# Tuning a nanobody against 5-hydroxyisourate hydrolase

The starting design is a 113-residue nanobody that sits across a helix and the following loop of 5-hydroxyisourate hydrolase from Candidatus Kentron sp. LFY. Every structure and binding effect described here is a computational prediction, not a measurement.

Target sequence: MMNISVHILDMADGRGATEVPIRLEREISPGQSIVVFVGITLPDGRRMDLLPKKAPMGIYRMIIDSGAYFARRDIVARFPRILITFRADQDVNYHLPVYIGPHAFQTYRGS

Starting nanobody: DVQLQASGGGSVQAGGSLRLSCVASQNLSDSYLRGWYRQVPGSQRERVALIYDTYLRLAGSVEGRFTISRDNAKNSIYLQMNNLKPEDSAVYYCRAKEYKDYWGQGTQVTVSS

Predicted starting complex, target first:
């Protein structure tokens, strides 16, 4: 069954970025999206099973409020939010690893 | 440079309320990390509340009793302090940070039992 998971890591120490606000959206038409998930990362920086059962295939967008994470740490980050748009077009789990720093971020296809 | 002016401190009985205001000398964007800190003599300054972009957070010791808010049209942030306790007595400082770090001069809050 298709699903989406995310793991947010702090570049400075390689540990999970805890309590990072995230939102997952699905694009339903050009310029229109619906919210699929709203929450925060767990203490290890992870969030699993972001989709409901039988979620449609399509274009999804992960919105990560990385700025909030750094603000709690007294850091004004260059990237207040990170937006990652990706295609979910197969019946697999799409794992999204994201490394965040105050002046850089990195992601790649985890699975 | 940015100047910050904190006001609204005073003396109040335990259980009372105060509202602190911090006015900036110029318009600050939501990209500034802004907040309230407090300090008693002989201790380190501690963060009480922050506001950044759409995010806000209170220290655990004041959560449920204090509220931080802003009015960007008035270049201001506020700290609403309810159900005040003697341990809330301190000098309260407002702060604004982006590249440089700016502090207000402080306003005294005294809570008597």
């Amino acid at each position: 069954m298709m699903n989406i998971s995310v793991h947010i890591l702090d570049m400075a120490d390689g540990r999970g970025a805890t309590e990072v606000p995230i939102r997952l959206e699905r694009e339903i038409s050009p310029g229109q999206s619906i919210v699929v998930f709203v929450g925060i990362t767990l203490p290890d920086g992870r969030r699993m099973d972001l989709l409901p059962k039988k979620a449609p295939m399509g274009i999804y967008r992960m919105i990560i409020d990385s700025g909030a994470y750094f603000a709690r740490r007294d850091i004004v980050a260059r990237f207040p939010r990170i937006l990652i748009t990706f295609r979910a077009d197969q019946d697999v789990n799409y794992h999204l690893p994201v490394y965040i720093g105050p002046h850089a971020f990195q992601t790649y296809r985890g699975s | 440079d940015v100047q910050l002016q904190a006001s609204g401190g005073g003396s109040v009985q335990a259980g009372g309320s105060l509202r602190l205001s911090c006015v900036a000398s110029q318009n600050l964007s939501d990209s500034y990390l802004r907040g309230w800190y407090r300090q008693v003599p002989g201790s380190q300054r501690e963060r009480v509340a922050l506001i950044y972009d759409t995010y806000l957070r209170l220290a655990g010791s004041v959560e449920g009793r204090f509220t931080i808010s802003r009015d960007n049209a008035k270049n201001s942030i506020y700290l609403q302090m309810n159900n005040l306790k003697p341990e809330d007595s301190a000098v309260y400082y407002c702060r604004a940070k982006e590249y440089k770090d700016y502090w207000g001069q402080g306003t005294q809050v005294t809570v008597s039992s």

Numbering is sequential along each chain, with no antibody scheme. The nanobody's CDR2 covers the target helix at Gly67, Ala68, Ala71 and Arg72, helped by Arg47 from the framework. CDR3 reaches the target loop at Asp74 and Arg78, and Leu33 of CDR1 sits where helix and loop meet. All mutations are in the nanobody, and each round is compared with the working design, the best one so far.

## The helix face and its edge

Round 1 combines L33E and Y52F. Leu33 rests against the target's Ala71, Asp74 and Val76, and Tyr52 against its Gly67 and Ala71. The pair is predicted to weaken binding greatly, and no reliable pose emerges. Glutamate would bring a negative charge beside target Asp74, a plausible problem, but the loss of the tyrosine hydroxyl cannot be judged separately.

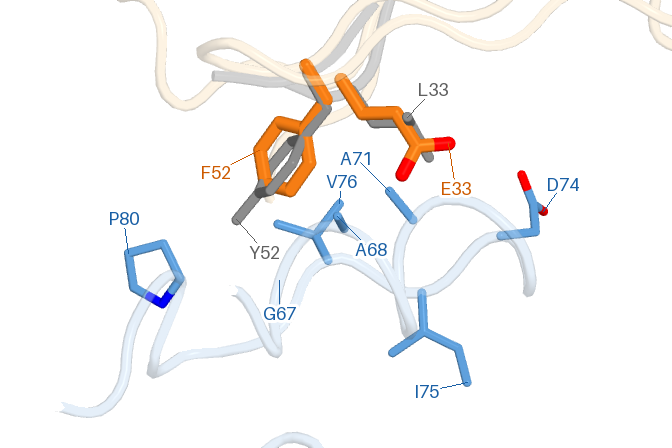
L33E and Y52F laid onto the starting pose near target Gly67, Ala71, Asp74 and Val76, with old side chains gray, new ones orange and target residues blue. In every panel, a dashed line is a polar contact in that particular model; the discussion ignores those that don't recur across predictions.

Round 2 makes L50D, replacing a leucine that touches target Ala71. Computed binding goes down. Asp50 finds no lasting partner, Leu33 leaves Ala71, and Arg47 loses its hold on target Arg72, although Arg57 picks up a hydrogen bond to that backbone. A carboxylate is probably costly so near a nonpolar helix face.

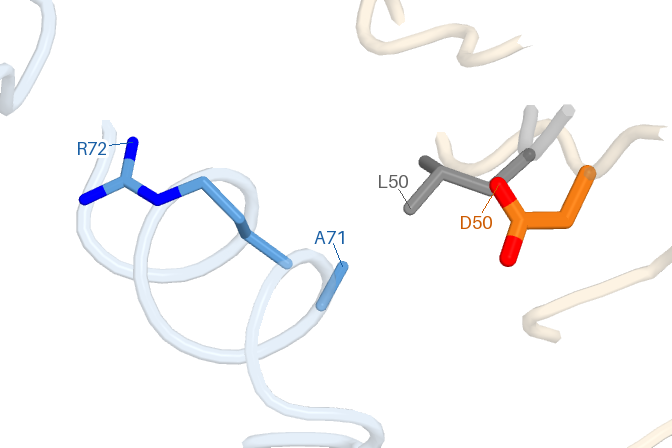
L50D beside target Ala71 and Arg72.

In round 3, D53Y replaces an aspartate that forms a salt bridge with target Arg81. The variant ranks higher and becomes the working design. Tyr53 lies against target Pro80, framework Tyr37 gains a hydrogen bond to target Asp74, and Tyr99 loses its bond to target Arg78. Aromatic rings pack well on proline, which may be worth more than an exposed ion pair.

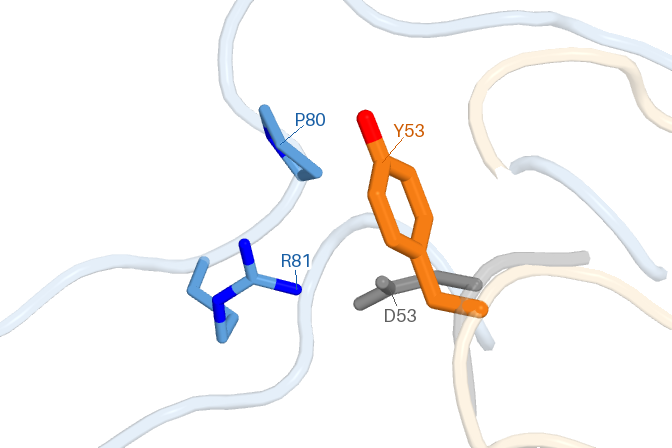
D53Y with target Pro80 and Arg81.

## CDR1, CDR2 and the helix-loop junction

Round 4 pairs L33K with R95I, changing the leucine against target Ala71, Asp74 and Val76 and an arginine that pairs with Asp74. The calculation strongly disfavors this and cannot place the nanobody with confidence. Lysine evidently does not make up for the missing arginine, and it also puts a charge on a largely nonpolar patch. Either change could be responsible.

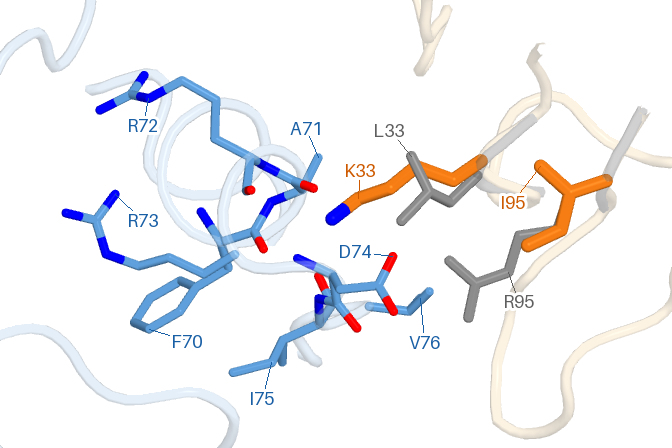
L33K and R95I laid onto the earlier pose near target Ala71, Asp74 and Val76.

Round 5 tries Y53S and R57K. Tyr53 touches target Pro80, while Arg57 pairs with target Glu19 and lies against the like-charged Arg72. The variant is predicted to bind much worse. Ser53 only grazes target Asp65 and Arg81, Lys57 holds no steady contact, and Tyr37 releases Asp74, though Tyr99 returns to Arg78. Lost packing at both mutated sites is a likely cause.

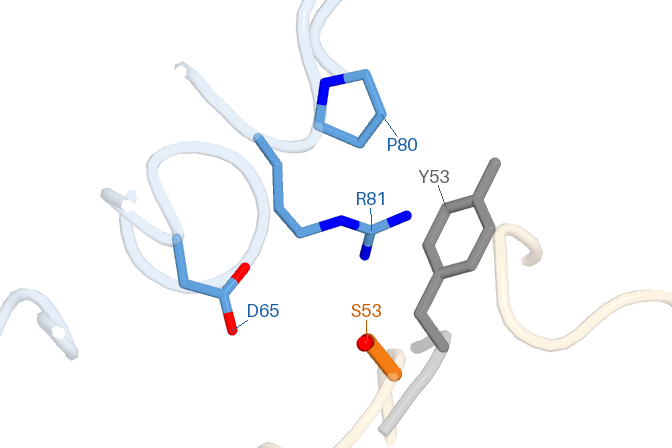
Y53S near target Asp65, Pro80 and Arg81.

Round 6 brings S31N and Y55D. Ser31 just brushes target Val76, and Tyr55 spans the target's Pro21, Ala68 and Arg72. Computed binding falls sharply. Asn31 stays peripheral, while Asp55 keeps Ala68 and forms a salt bridge with Arg72 but gives up Pro21. The new ion pair may be poor payment for a broad ring, though S31N could contribute too.

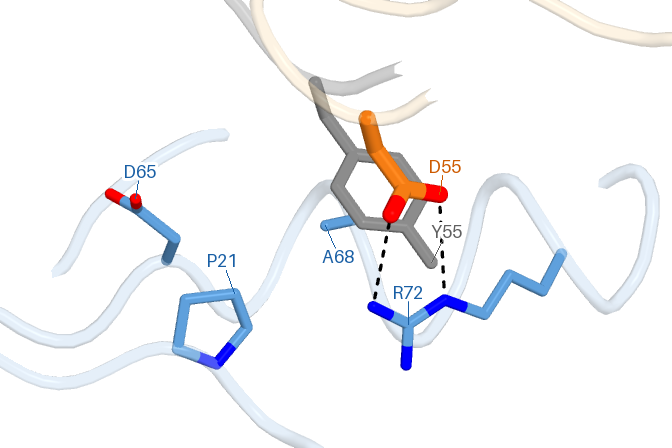
Y55D among target Pro21, Asp65, Ala68 and Arg72.

Round 7 introduces Y52Q and R57E, replacing the ring on target Gly67 and Ala71 and the arginine beside target Glu19 and Arg72. The result ranks far lower, with no dependable pose. Glycine and alanine leave a flat surface that should suit a ring better than glutamine, and Glu57 could repel Glu19 even as it attracts Arg72.

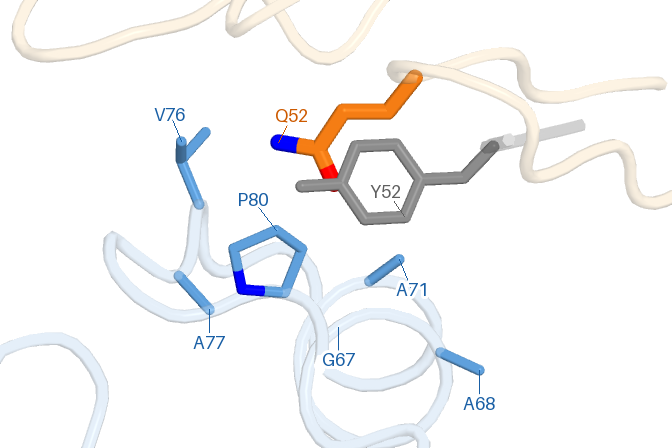
Y52Q near target Gly67, Ala68 and Ala71.

Round 8 combines L33Y with R57E, so the leucine on target Ala71, Asp74 and Val76 changes along with the partner of target Glu19. Predicted binding is again much weaker, and the pose is uncertain. Tyrosine may be too large for the junction, but the accompanying charge reversal clouds that reading.

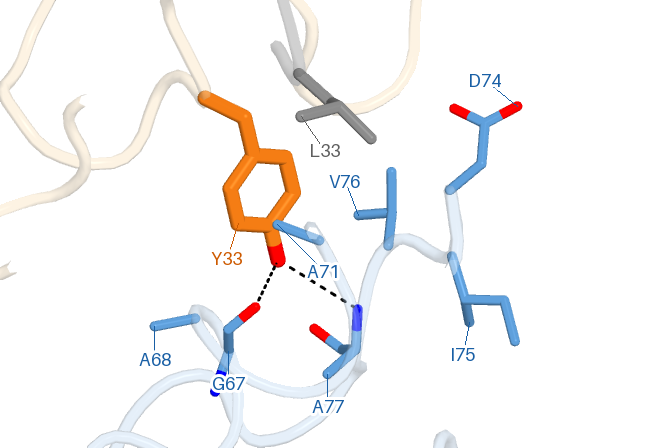
L33Y near target Ala71, Asp74, Ile75 and Val76.

Round 9 makes L33F alone, at the same contact with target Ala71, Asp74 and Val76. It is heavily disfavored by the calculation, which settles on no trustworthy pose. Phenylalanine is as nonpolar as leucine, so hydrophobicity is not enough here. The site probably cannot accommodate a wide, rigid ring.

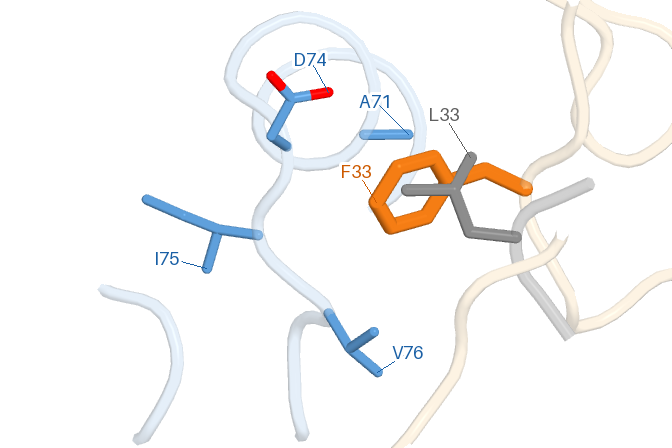
L33F near target Ala71, Asp74, Ile75 and Val76.

## CDR2 along the helix

Round 10 uses R57F to replace the arginine that pairs with target Glu19 and lies against target Arg72. Computed binding is essentially unchanged, so the working design stays. Phe57 covers the target's Ala68, Ala71 and Arg72, Tyr52 gains Ala68, and Tyr55 moves from Arg72 to a hydrogen bond with target Asp65. Meanwhile Tyr53 leaves Pro80 and Arg47 stops packing on Arg72. New packing and relief from repulsion seem to balance the losses, including the salt bridge.

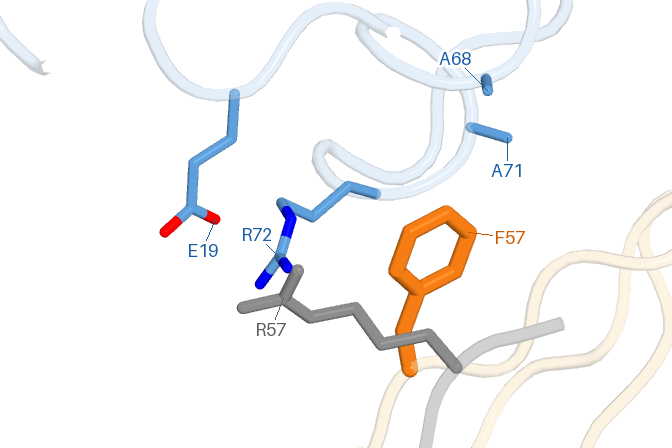
R57F with target Glu19, Ala68, Ala71 and Arg72.

Round 11 makes R57F again, beside target Glu19 and Arg72, and adds K100N, at a lysine with no regular target contact. This ranks about level with the working design and is not kept. Phe57 lies on target Ala71 and Arg72, its neighbors shift much as before, and Asn100 stays uninvolved. Position 100 appears to matter little.

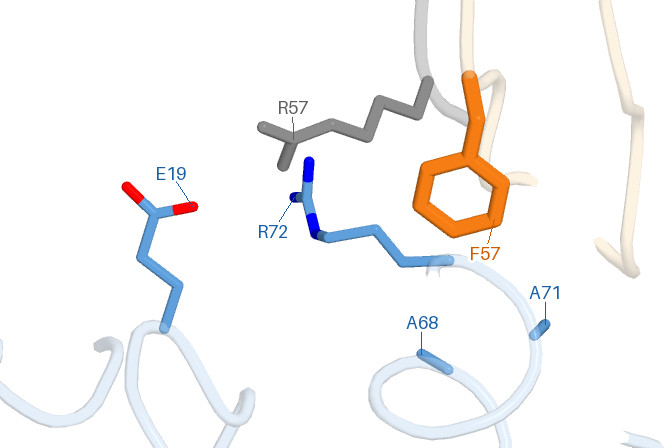
R57F near target Glu19, Ala68, Ala71 and Arg72.

Round 12 tries Y52H and Y53H, changing the rings on target Gly67 and Ala71 and on target Pro80. The pair is predicted to weaken binding substantially. Both histidines keep those partners, while Leu50 gains Ala71 and Tyr55 loses Arg72. The contacts do little to explain so large a drop, though smaller, more polar rings may bury less nonpolar surface.

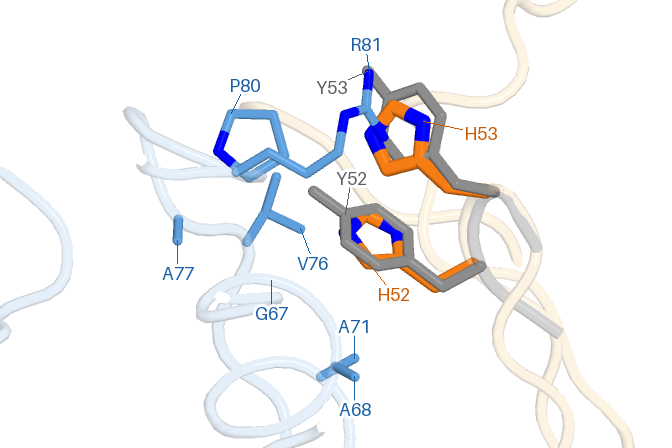
Y52H and Y53H near target Gly67, Ala71 and Pro80.

Round 13 pairs R57D with R95N, removing the arginines that form salt bridges with target Glu19 and Asp74, respectively. Computed binding drops steeply, and no convincing pose remains. Round 10 suggests that the Glu19 bridge is dispensable, so the likelier causes are an acid placed near Glu19, the lost partner for Asp74, or both.

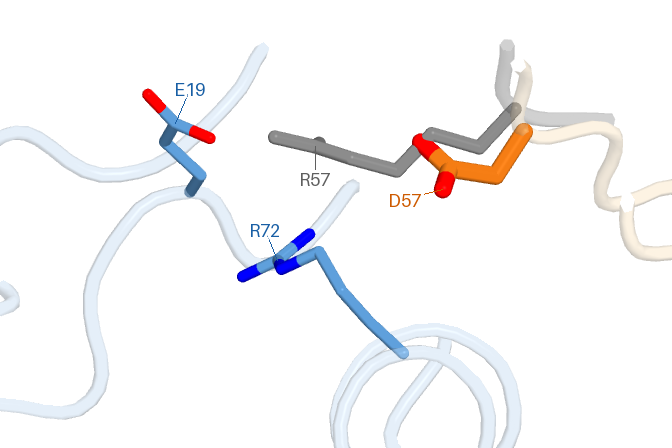
R57D near target Glu19 and Arg72.

## The Asp74-Val76 loop and the neighboring helix

Round 14 makes S31M, at the serine that skims target Val76. The variant is predicted to bind worse. Met31 makes no more than the same glancing contact, so the interface offers no clear explanation. The longer nonpolar chain may simply remain exposed to solvent.

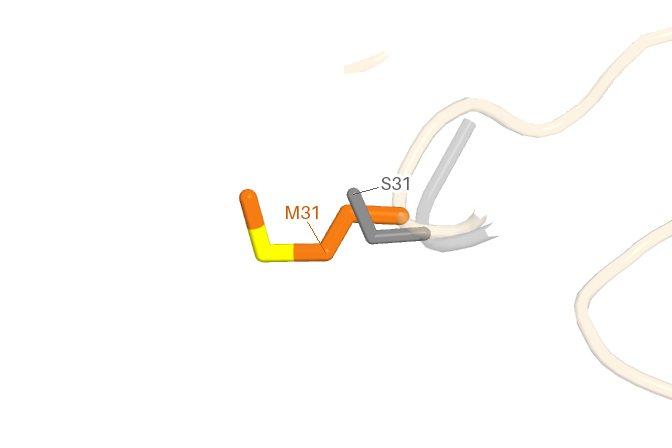
S31M, with no target residue close enough to be drawn.

Round 15 combines L33I and Y99M. Leu33 touches target Ala71, Asp74 and Val76, while Tyr99 has no stable contact in the working design. Computed binding goes up, and both mutations are carried forward. Ile33 keeps Ala71 and Val76 but leaves Asp74, and Met99 has no steady partner. Leu50 now meets Ala71, and Tyr37 loses its hydrogen bond to Asp74. Isoleucine may fit the junction better while preserving leucine's size and character, but neither mutation can be credited alone.

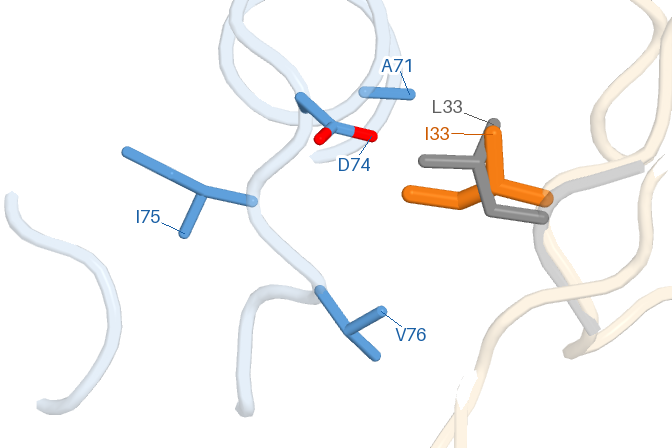
L33I with target Ala71, Asp74, Ile75 and Val76.

Round 16 brings Y55P and K97N. Tyr55 rests on target Pro21 and Ala68, and Lys97 holds target Asp74 through a salt bridge and a hydrogen bond to its backbone. The variant ranks much lower and has no reliable placement. Proline removes the ring and could distort CDR2, while asparagine lacks lysine's reach and charge.

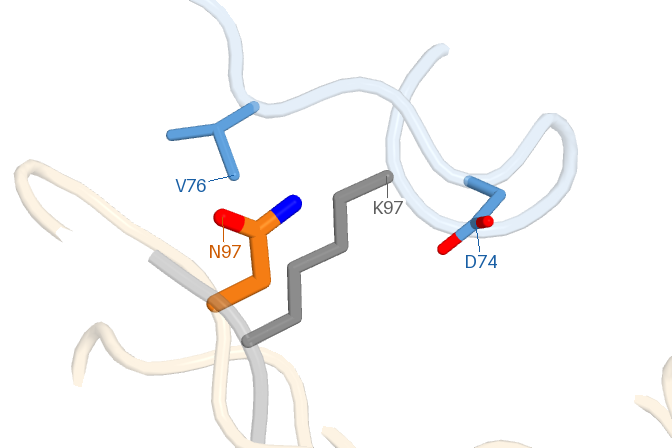
K97N near target Asp74 and Val76.

Round 17 tries L50A and E98Y. Leu50 contacts target Ala71, and Glu98 lies at the fringe of target Val76. The calculation disfavors the pair by a wide margin. Tyr98 packs against Val76, Ile33 gains target Asp74 and Ile75, and Tyr55 gains Ala71. However, Ala50 does not stay in contact, Arg47 and Arg57 stop packing on target Arg72, and the Glu19 bridge breaks. The nanobody may be shifting toward the loop at the expense of its grip on Arg72.

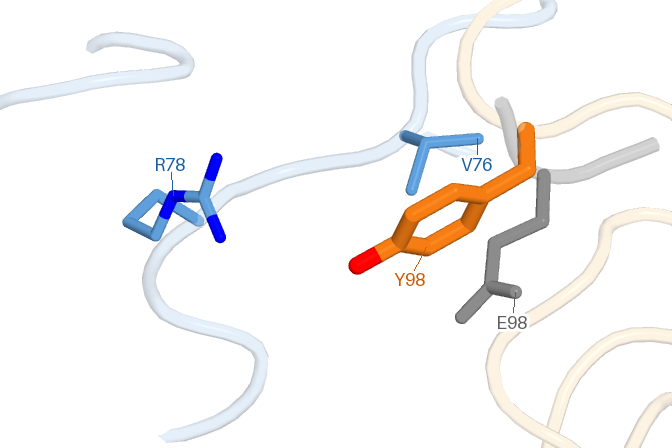
E98Y near target Val76 and Arg78.

Round 18 combines L50A with R57F, changing the leucine on target Ala71 and the arginine beside target Glu19 and Arg72. This is predicted to strengthen binding and becomes the working design. Ala50 has no lasting contact, but Phe57 covers Ala71 and Arg72. Arg47 trades packing on Arg72 for packing on target Asp74 and a hydrogen bond to the Ala71 backbone, and Tyr37 bonds to Asp74 again.

A small, uncharged residue at 50 may make room for the ring and for Arg47. That would fit R57F being neutral beside Leu50, and L50A appearing in a disfavored variant that kept Arg57. Other positions also differ in those comparisons, so the cooperation remains an inference.

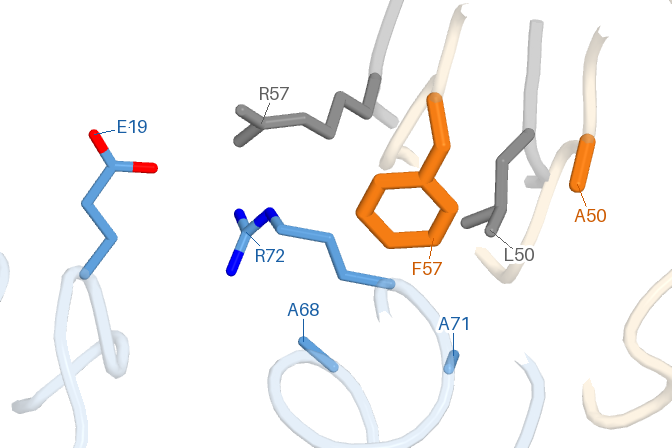
L50A and R57F near target Glu19, Ala68, Ala71 and Arg72.

Round 19 makes F57P and E98D. Phe57 lies on target Ala71 and Arg72, and Glu98 lightly touches target Val76. Predicted binding is far weaker. Pro57 keeps only Arg72, and Asp98 stays marginal. Leu56 moves onto the helix and Ile33 gains Asp74, but Tyr55 loses target Pro21 and Asp65. Proline probably reshapes CDR2, though E98D is not tested separately.

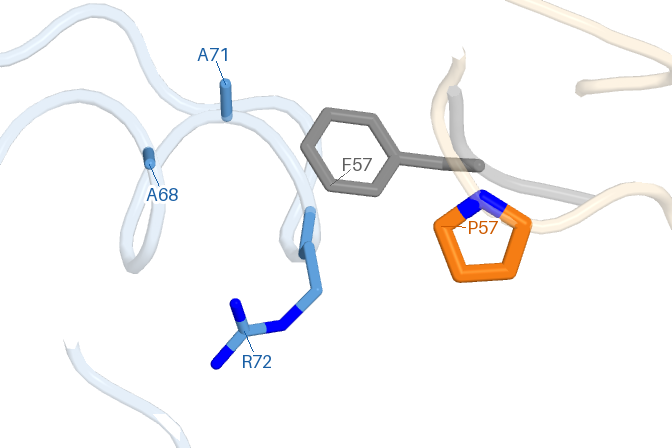
F57P near target Ala68, Ala71 and Arg72.

## The assembled interface

The best design overall comes from round 18 and carries L33I, L50A, D53Y, R57F and Y99M. It ranks far above the start, and its predicted interface is confident.

Final nanobody: DVQLQASGGGSVQAGGSLRLSCVASQNLSDSYIRGWYRQVPGSQRERVAAIYYTYLFLAGSVEGRFTISRDNAKNSIYLQMNNLKPEDSAVYYCRAKEMKDYWGQGTQVTVSS

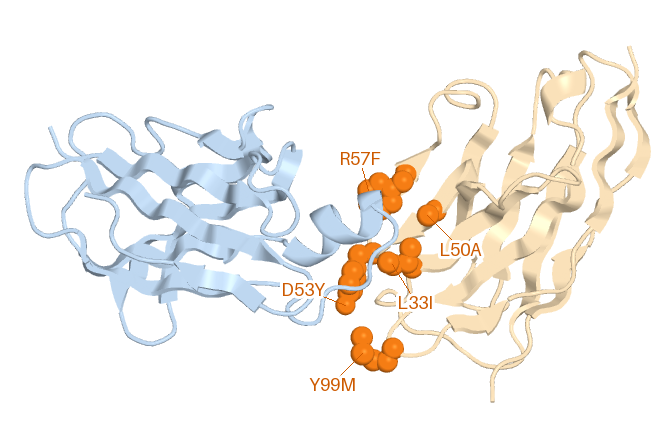
The final complex, with the target pale blue, the nanobody pale orange and side chains that differ from the start as orange spheres.

On the target helix, the predictions favor broad aromatic coverage. Tyr52 lies over Gly67, Ala68 and Ala71, Tyr55 spans Pro21 and Ala68 while hydrogen bonding to Asp65, and Phe57 covers Ala71 and Arg72, best in the company of Ala50. Tyrosine is also favored over aspartate at nanobody position 53, although its Pro80 contact does not persist in the final model.

At the junction, the predictions favor a medium-sized aliphatic residue at position 33, reaching target Ala71 and Val76. Met99 also ends up against Val76. Target Asp74 is the polar anchor, forming salt bridges with the nanobody's Arg47, Arg95 and Lys97 and a hydrogen bond with Tyr37. The favored designs keep all of these side chains.

The calculations argue against phenylalanine at 33, aspartate at 50 and methionine at 31, each tested alone. Evidence from paired mutations also warns against charges at 33, acids or prolines at 55 and 57, smaller polar replacements for the CDR2 tyrosines, and removing the positive charges around target Asp74.